# An antibody Fv against ribosomal protein uL23

The surface covered by this antibody combines hydrophobic and aromatic side chains, a short helix, and a long loop rich in charged residues. It belongs to large ribosomal subunit protein uL23 from the Patescibacteria group.

Target sequence: MLKILEPLMTEKSLNLASRGWYSFMVNREAKKREIAQRIGAQFKVHVTNVRTISVKGKTTRTGKKRLLKSASPWKKAMVHLKPNEKIDLFAVETPKK

Starting design: VH: EVQLVESGGGLIQPGGSLRLSCVVSGFTISDYAMSWIRQAPGKGLEWVSVILNQGSLKYADSVKGRFTISRDSSQNTLYLQMNSLRAEDTAVYYCARIRKSNNAWGQGTLVTVSS VL: DIQMTQSPSPLSASVGDRVTITCQASQDVFDLLNWYQQKPGKAPKLLIHDASSLEAGVPSRFSGSGSGTDFTFTISSLQPEDIATYYCQQRFLGTLTFGGGTKVEIK

Folding the sequences together gives this model.
Amino acid sequence: MLKILEPLMTEKSLNLASRGWYSFMVNREAKKREIAQRIGAQFKVHVTNVRTISVKGKTTRTGKKRLLKSASPWKKAMVHLKPNEKIDLFAVETPKK
Amino acid sequence: EVQLVESGGGLIQPGGSLRLSCVVSGFTISDYAMSWIRQAPGKGLEWVSVILNQGSLKYADSVKGRFTISRDSSQNTLYLQMNSLRAEDTAVYYCARIRKSNNAWGQGTLVTVSS
Amino acid sequence: DIQMTQSPSPLSASVGDRVTITCQASQDVFDLLNWYQQKPGKAPKLLIHDASSLEAGVPSRFSGSGSGTDFTFTISSLQPEDIATYYCQQRFLGTLTFGGGTKVEIK
Repeated sequence: MLKILEPLMTEKSLNLASRGWYSFMVNREAKKREIAQRIGAQFKVHVTNVRTISVKGKTTRTGKKRLLKSASPWKKAMVHLKPNEKIDLFAVETPKK
Repeated sequence: EVQLVESGGGLIQPGGSLRLSCVVSGFTISDYAMSWIRQAPGKGLEWVSVILNQGSLKYADSVKGRFTISRDSSQNTLYLQMNSLRAEDTAVYYCARIRKSNNAWGQGTLVTVSS
Repeated sequence: DIQMTQSPSPLSASVGDRVTITCQASQDVFDLLNWYQQKPGKAPKLLIHDASSLEAGVPSRFSGSGSGTDFTFTISSLQPEDIATYYCQQRFLGTLTFGGGTKVEIK
């Protein structure tokens, strides 16, 4: 089951958004078709393309924390929208029940 | 009834630290986006930070690296940790629930950064 | 951060005048733009959301239009109770930057 963990709101993500690409952190098992379907339904937009990148968490080479800072496997999803469509991050609220 | 009550403001010297709190009632804090907005005396509104309902964070460039937004769902409370305070951080700080419509605001808490 | 340029500031007008305030975004924010009214000593009040949608209970003399980068807020017939400072505010992609504000005064 697709689980969208959060939208990515970095400076790079904002720059890509000006070109119609929106970035999300999703579970590593998420497939492009599921991402497109869920994002399209959630934000009422038409997703024209999806790109995914497997992301390992930051790993530091400090001896004392090396074993405790394991990468959490997650996937970066970048979705492209039909022209003149937008993602409204403030329209999505946690539903009751 | 929706209510937001800020606290923790006061007088602090430049370089100091302060933590603001915003206790909310009438809704569960983690269900909504929450934001800090400030207004220097006699000046306009300035967005400071936001935390989305799922936990994503964003900061205004003027406070990035110095301020940290957080929330505690068990206490229904929003926080703003302010470090390395400067005179230009002097403002009334508002807590707000941000939605598509029907936003709610607190009455603000004053932070004065002065020698 | 997305910059919001608001004009005029300040503005003086007579009761009954049509008042127009403009706001320009530094990049496309679609229709994700709000207008607020703030009176001295009070928290801001949302009047218009998503460029043109009037909040419940807000008088119909207030209106908004625009999309993309150029937005307009209008008071069709200025009333004495409309003395306030008005702000535009974008809410695109997790940021919430405000315009510099327009203080509306009665001549």

All structures and binding changes described here were predicted by computation, and none was observed experimentally. Each step altered the parent, meaning the best design up to that point. Antibody residues are marked heavy or light and numbered sequentially along each chain; unmarked residues are the target's.

## Step 1: heavy Leu57His and light Phe30Leu

Heavy Leu57His with light Phe30Leu was predicted to diminish binding, so the parent stayed. In CDR-L1, light Phe30 had rested against Asn84, Glu85 and Lys86, whereas leucine only grazed Tyr22 and Lys86. Heavy Lys100 also lost its salt bridge to Asp88. Heavy position 57 skimmed Met9 either way, making the missing ring the likelier, though unproven, cause.

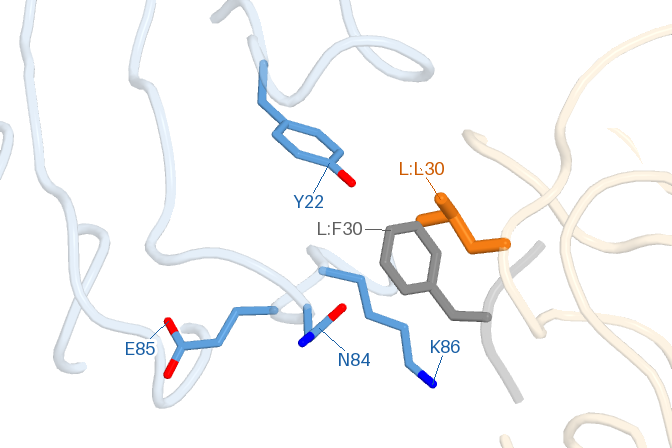
Light Phe30Leu is shown with the old side chain gray, the new one orange, and target Tyr22, Asn84, Glu85 and Lys86 blue. In every panel, a dashed line is a polar contact in that particular model; the text follows the consensus of the predictions, so the two can differ.

## Step 2: heavy Asn53His and Lys58Ala

Heavy Asn53His and Lys58Ala, both in CDR-H2, brought a predicted gain and were carried forward. Histidine settled against Glu93, which asparagine had only brushed. Alanine gave up lysine's hydrogen bond to the Met9 backbone but still touched that residue. The ring may have supplied a better contact surface, although either change could have been responsible.

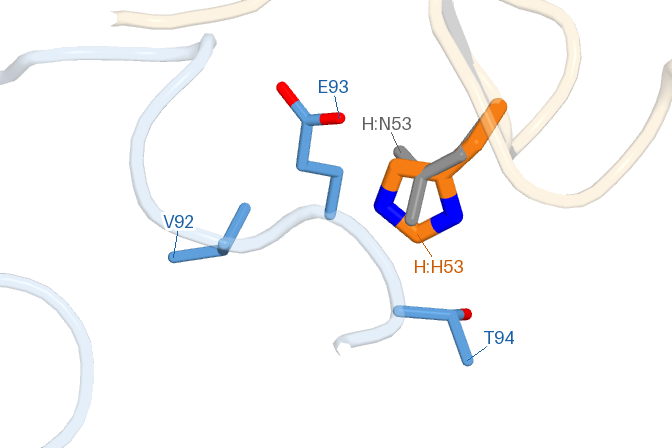
Heavy Asn53His is shown with target Val92, Glu93 and Thr94.

## Step 3: heavy Leu52Lys

Heavy Leu52Lys produced a large predicted loss and was discarded. This CDR-H2 leucine had nestled among Met9, Leu89 and Phe90; with lysine, the antibody could not be placed reliably. Burying a charge among those nonpolar side chains probably cost too much.

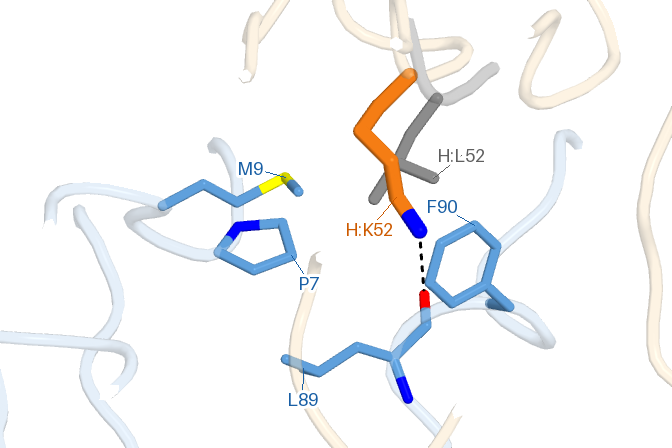
Heavy Leu52Lys is shown with target Pro7, Met9, Leu89 and Phe90.

## Step 4: heavy Ser56Tyr and Asn102Tyr

For heavy Ser56Tyr and Asn102Tyr, the predicted effect was strongly negative, and neither was kept. Unlike the lightly engaged serine, heavy Tyr56 lay against Glu6 and Pro7 and hydrogen-bonded to the Leu5 backbone. However, heavy Tyr32 lost Glu93, heavy Ala58 lost Met9, and heavy Lys100 lost its Asp88 salt bridge. Heavy position 102 never held a consistent contact. Added bulk may have disturbed the wider fit.

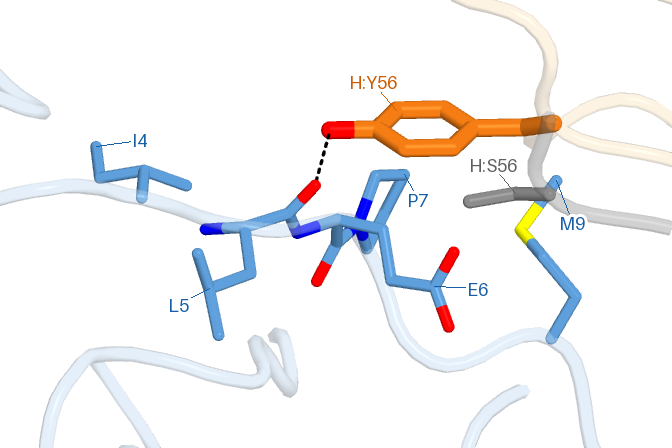
Heavy Ser56Tyr is shown with target Leu5, Glu6, Pro7 and Met9.

## Step 5: light Phe30Trp and Leu93Ile

Light Phe30Trp plus Leu93Ile was predicted to diminish binding sharply and was dropped. The phenylalanine had covered Asn84 through Lys86, while the CDR-L3 leucine had met Leu14, Ala17, Tyr22 and Leu89. The variant had no trustworthy placement, so contacts could not show whether the larger ring or the altered branching was at fault.

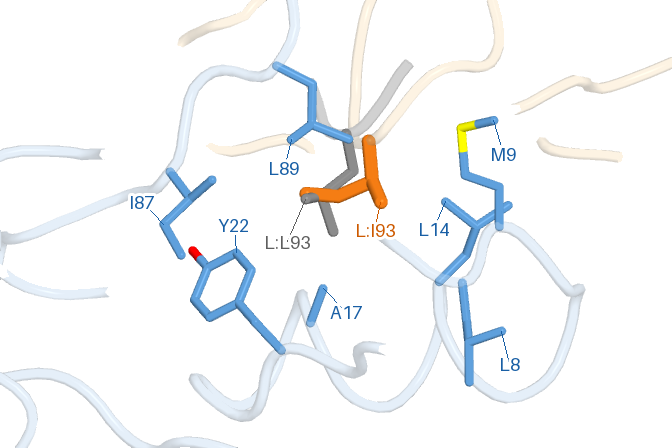
Light Leu93Ile is shown with target Leu14, Ala17, Tyr22 and Leu89.

## Step 6: light Leu32Asp

Light Leu32Asp gave a predicted loss, leaving the parent in place. The CDR-L1 leucine had leaned on Lys86 and Asp88. Aspartate formed a salt bridge with Lys86 but also brought negative charge near Asp88, while light Phe30 lost Glu85 and light Phe92 lost Tyr22. Repulsion and poorer packing apparently outweighed the new ion pair.

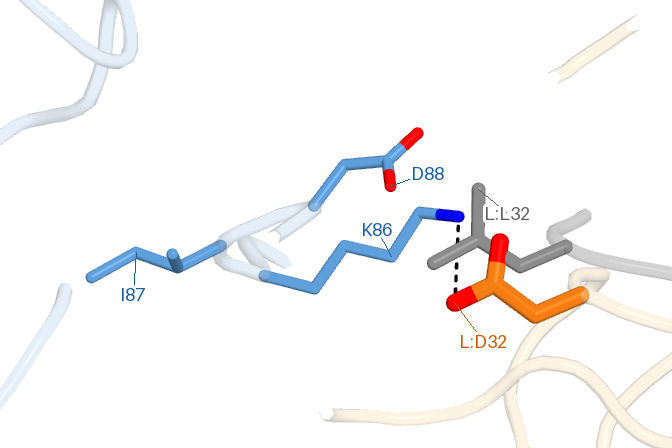
Light Leu32Asp is shown with target Lys86, Ile87 and Asp88.

## Step 7: heavy Ala58Val and light Leu93Ile

The predicted effect of heavy Ala58Val with light Leu93Ile was negative, and both were set aside. Valine touched Met9 as alanine had. Isoleucine retained Ala17, Tyr22 and Leu89 but missed Leu14, and the salt bridge from heavy Lys100 to Asp88 disappeared. Branching nearer the backbone may have filled this hydrophobic patch less well, though the change was not tested alone.

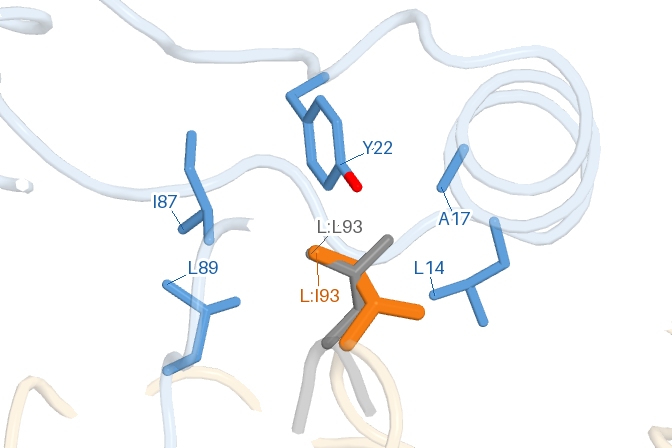
Light Leu93Ile is shown with target Leu14, Ala17, Tyr22, Ile87 and Leu89.

## Step 8: heavy Tyr32Ile and light Leu96Tyr

Combining heavy Tyr32Ile and light Leu96Tyr led to a large predicted loss, so the parent was retained. Heavy Tyr32 had contacted Glu93, and light Leu96 had helped enclose Phe90. The variant's binding geometry was uncertain. A tyrosine crowding Phe90 was one possible explanation, but the changes were not separated.

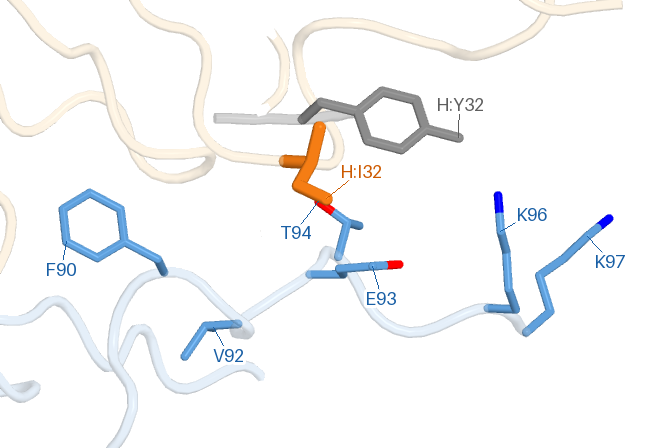
Heavy Tyr32Ile is shown with target Phe90, Val92, Glu93 and Thr94.

## Step 9: light Leu93Trp

Light Leu93Trp was predicted to boost binding and became part of the parent. Tryptophan kept leucine's contacts with Leu14, Ala17, Tyr22 and Leu89, extended to Pro7, Met9, Phe24 and Ile87, and hydrogen-bonded to the Leu8 backbone. Light Phe92 gained Ser18, while light Phe30 lost Glu85. The indole seemingly suited a roomy hydrophobic pocket with a backbone partner for its NH.

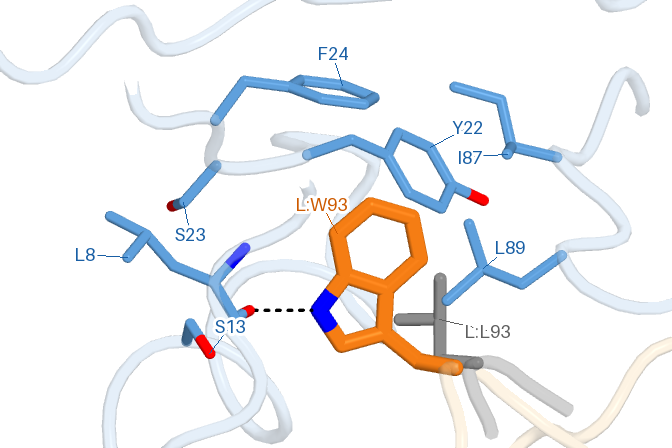
Light Leu93Trp is shown with target Leu8, Tyr22, Phe24, Ile87 and Leu89.

## Step 10: heavy Ser56Lys and light Leu32Trp

Heavy Ser56Lys and light Leu32Trp caused a steep predicted loss and were not adopted. Lysine traded serine's hydrogen bond to the Pro7 backbone for a Glu6 salt bridge and packing along Glu6, Pro7 and Met9. Tryptophan added Ile87 to leucine's Lys86 and Asp88 contacts. Heavy Ala58 slipped off Met9, but the contacts did not explain so large a setback.

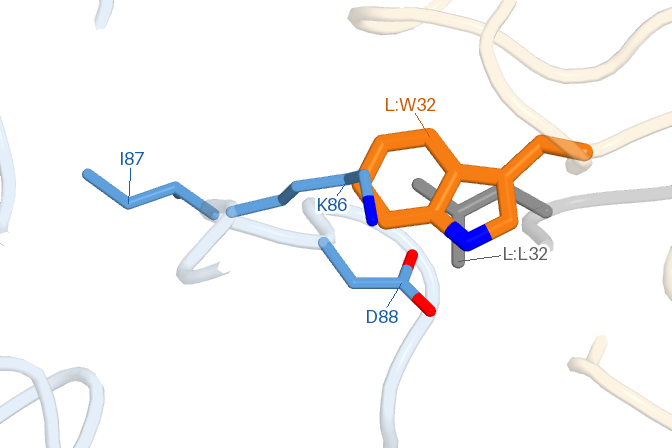
Light Leu32Trp is shown with target Lys86, Ile87 and Asp88.

## Step 11: heavy Gln54Trp and Lys100Arg

With heavy Gln54Trp and Lys100Arg, the predicted effect was positive, and both entered the parent. Glutamine had touched only Pro7; tryptophan also reached Glu6, Phe43, Leu89 and Val92 and hydrogen-bonded to the Leu5 backbone. In CDR-H3, arginine preserved the Asp88 salt bridge and the backbone hydrogen bond with Phe90, and added Ala91. Light Trp93 lost Met9. Covering more hydrophobic surface plausibly helped, but credit belonged to the pair.

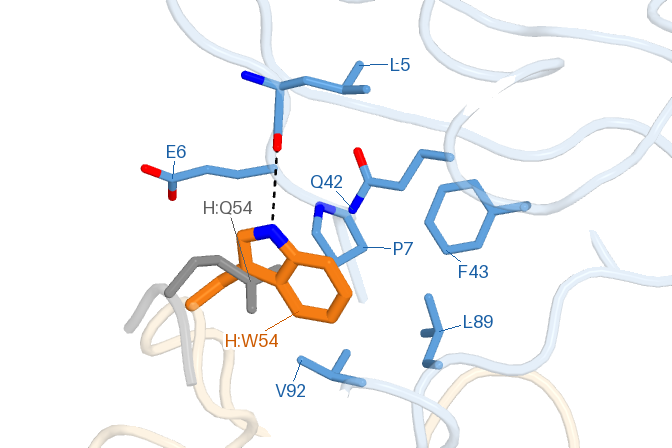
Heavy Gln54Trp is shown with target Leu5, Glu6, Pro7, Phe43, Leu89 and Val92.

## Step 12: heavy Tyr32Asn and Leu57Ile

Heavy Tyr32Asn and Leu57Ile left predicted binding essentially unchanged, and the parent stood. By now heavy position 32 made no lasting contact as either residue, and heavy position 57 merely skimmed Met9. Both appeared peripheral, and a new hydrogen bond from heavy Ser56 to Glu6 brought no evident benefit.

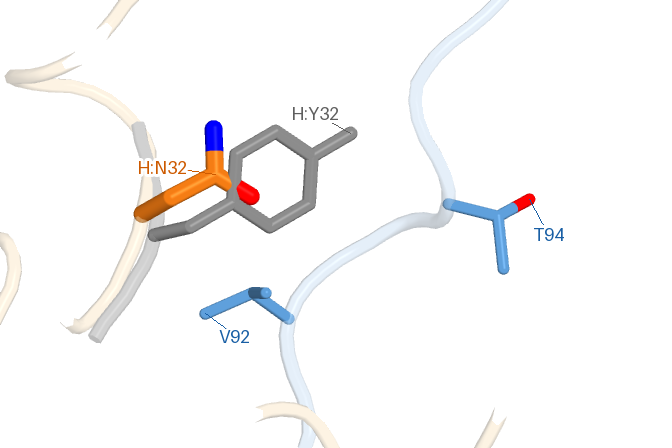
Heavy Tyr32Asn is shown with target Val92 and Thr94.

## Step 13: heavy Ala58Lys and light Trp93Leu

Heavy Ala58Lys and light Trp93Leu, both reversions, were predicted to diminish binding greatly and were rejected. Alanine had touched Met9, and tryptophan had filled the pocket around Tyr22 and bonded to the Leu8 backbone. Losing the indole probably contributed. Why no reliable placement emerged was unclear, since the starting design had accommodated both restored residues.

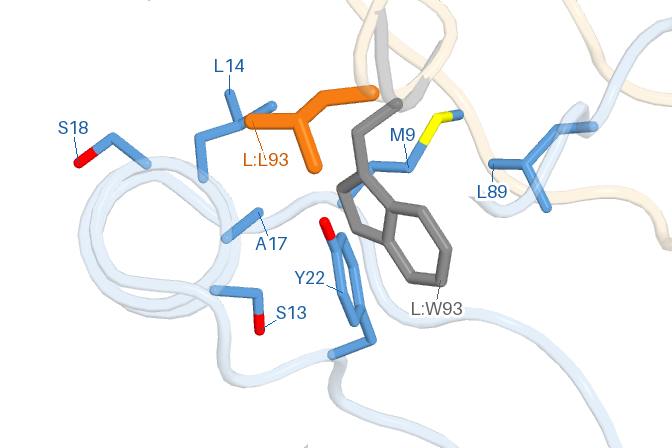
Light Trp93Leu is laid onto the parent's pose, with target Met9, Leu14, Ala17, Tyr22 and Leu89.

## Step 14: heavy Asp31Lys and Tyr32Asn

The predicted effect of heavy Asp31Lys and Tyr32Asn was neutral, so neither was retained. Lysine grazed Val92 where aspartate had grazed Thr94, and heavy position 32 remained unengaged. Heavy Arg99 lost its salt bridge to Glu93. Even a charge reversal seemed tolerable at this CDR-H1 edge.

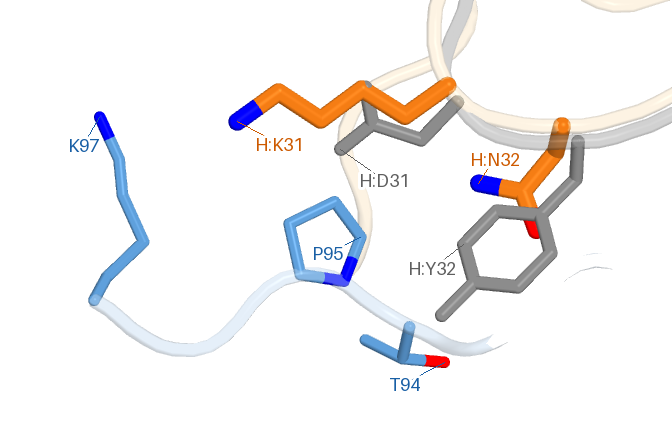
Heavy Asp31Lys and Tyr32Asn are shown with target Thr94, Pro95 and Lys97.

## Step 15: heavy Leu57Ile and Arg99Lys

Heavy Leu57Ile with Arg99Lys yielded neither a predicted gain nor a loss, and the parent remained. Isoleucine again skimmed Met9, while lysine abandoned the Glu93 salt bridge and only brushed Phe90. Heavy Arg100 lost its Phe90 backbone bond and Ala91 contact; heavy Ser56 gained a hydrogen bond to Glu6. Together with step 14, this suggested that the Glu93 bridge was dispensable.

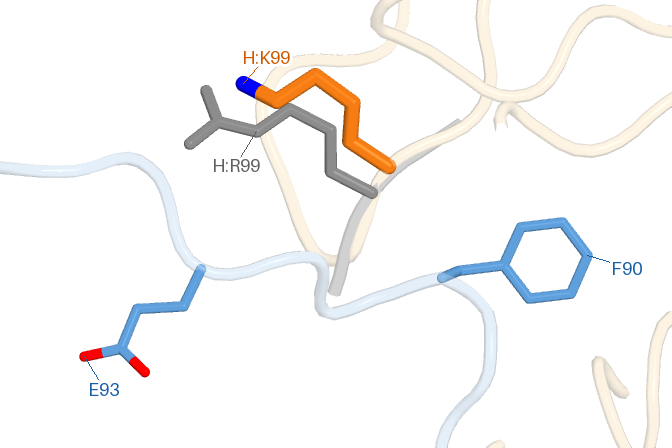
Heavy Arg99Lys is shown with target Phe90 and Glu93.

## The resulting design

The best design came from step 11 and carried heavy Asn53His, Gln54Trp, Lys58Ala and Lys100Arg, plus light Leu93Trp. Its interface was modelled with confidence, and its predicted gain over the start was large.

Final design: VH: EVQLVESGGGLIQPGGSLRLSCVVSGFTISDYAMSWIRQAPGKGLEWVSVILHWGSLAYADSVKGRFTISRDSSQNTLYLQMNSLRAEDTAVYYCARIRRSNNAWGQGTLVTVSS VL: DIQMTQSPSPLSASVGDRVTITCQASQDVFDLLNWYQQKPGKAPKLLIHDASSLEAGVPSRFSGSGSGTDFTFTISSLQPEDIATYYCQQRFWGTLTFGGGTKVEIK

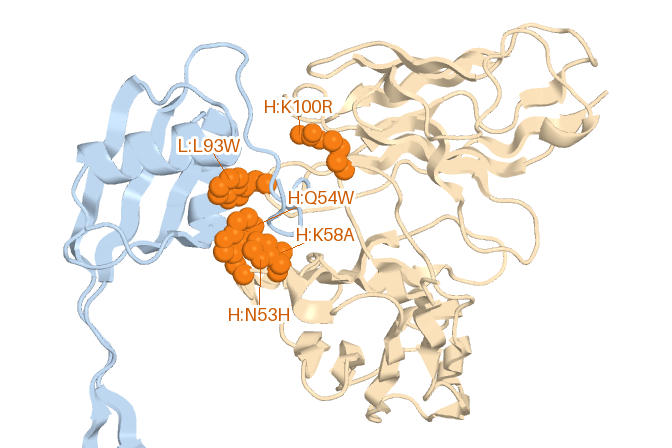
The final complex is shown with the target pale blue, the antibody pale orange, and side chains that differ from the start as orange spheres.

## What the target wants

The predictions favored a hydrophobic center around Leu89 and Phe90, formed by heavy Ala33, Val50, Leu52 and Ile98 and light Leu96. They also favored flanking tryptophans that combined broad packing with a backbone hydrogen bond: light 93 in the Tyr22 pocket, the best-isolated gain, and heavy 54 near Pro7 and Phe43, supported only in a pair.

Along the charged loop, the preferred design set heavy Arg100 and light Arg91 against Asp88, with light Phe30, Asp31 and Leu32 around Lys86. In CDR-H2, paired changes pointed tentatively to histidine at heavy 53 and small residues at heavy 56 and 58. Heavy 31, 32, 57 and 99 offered little leverage in the final parent.

The predictions argued against lysine at heavy 52, an acid at light 32 beside Asp88, and, less certainly, replacing light Phe30 or Leu96 or shrinking light Trp93. A new salt bridge or hydrogen bond was not enough when the surrounding fit suffered.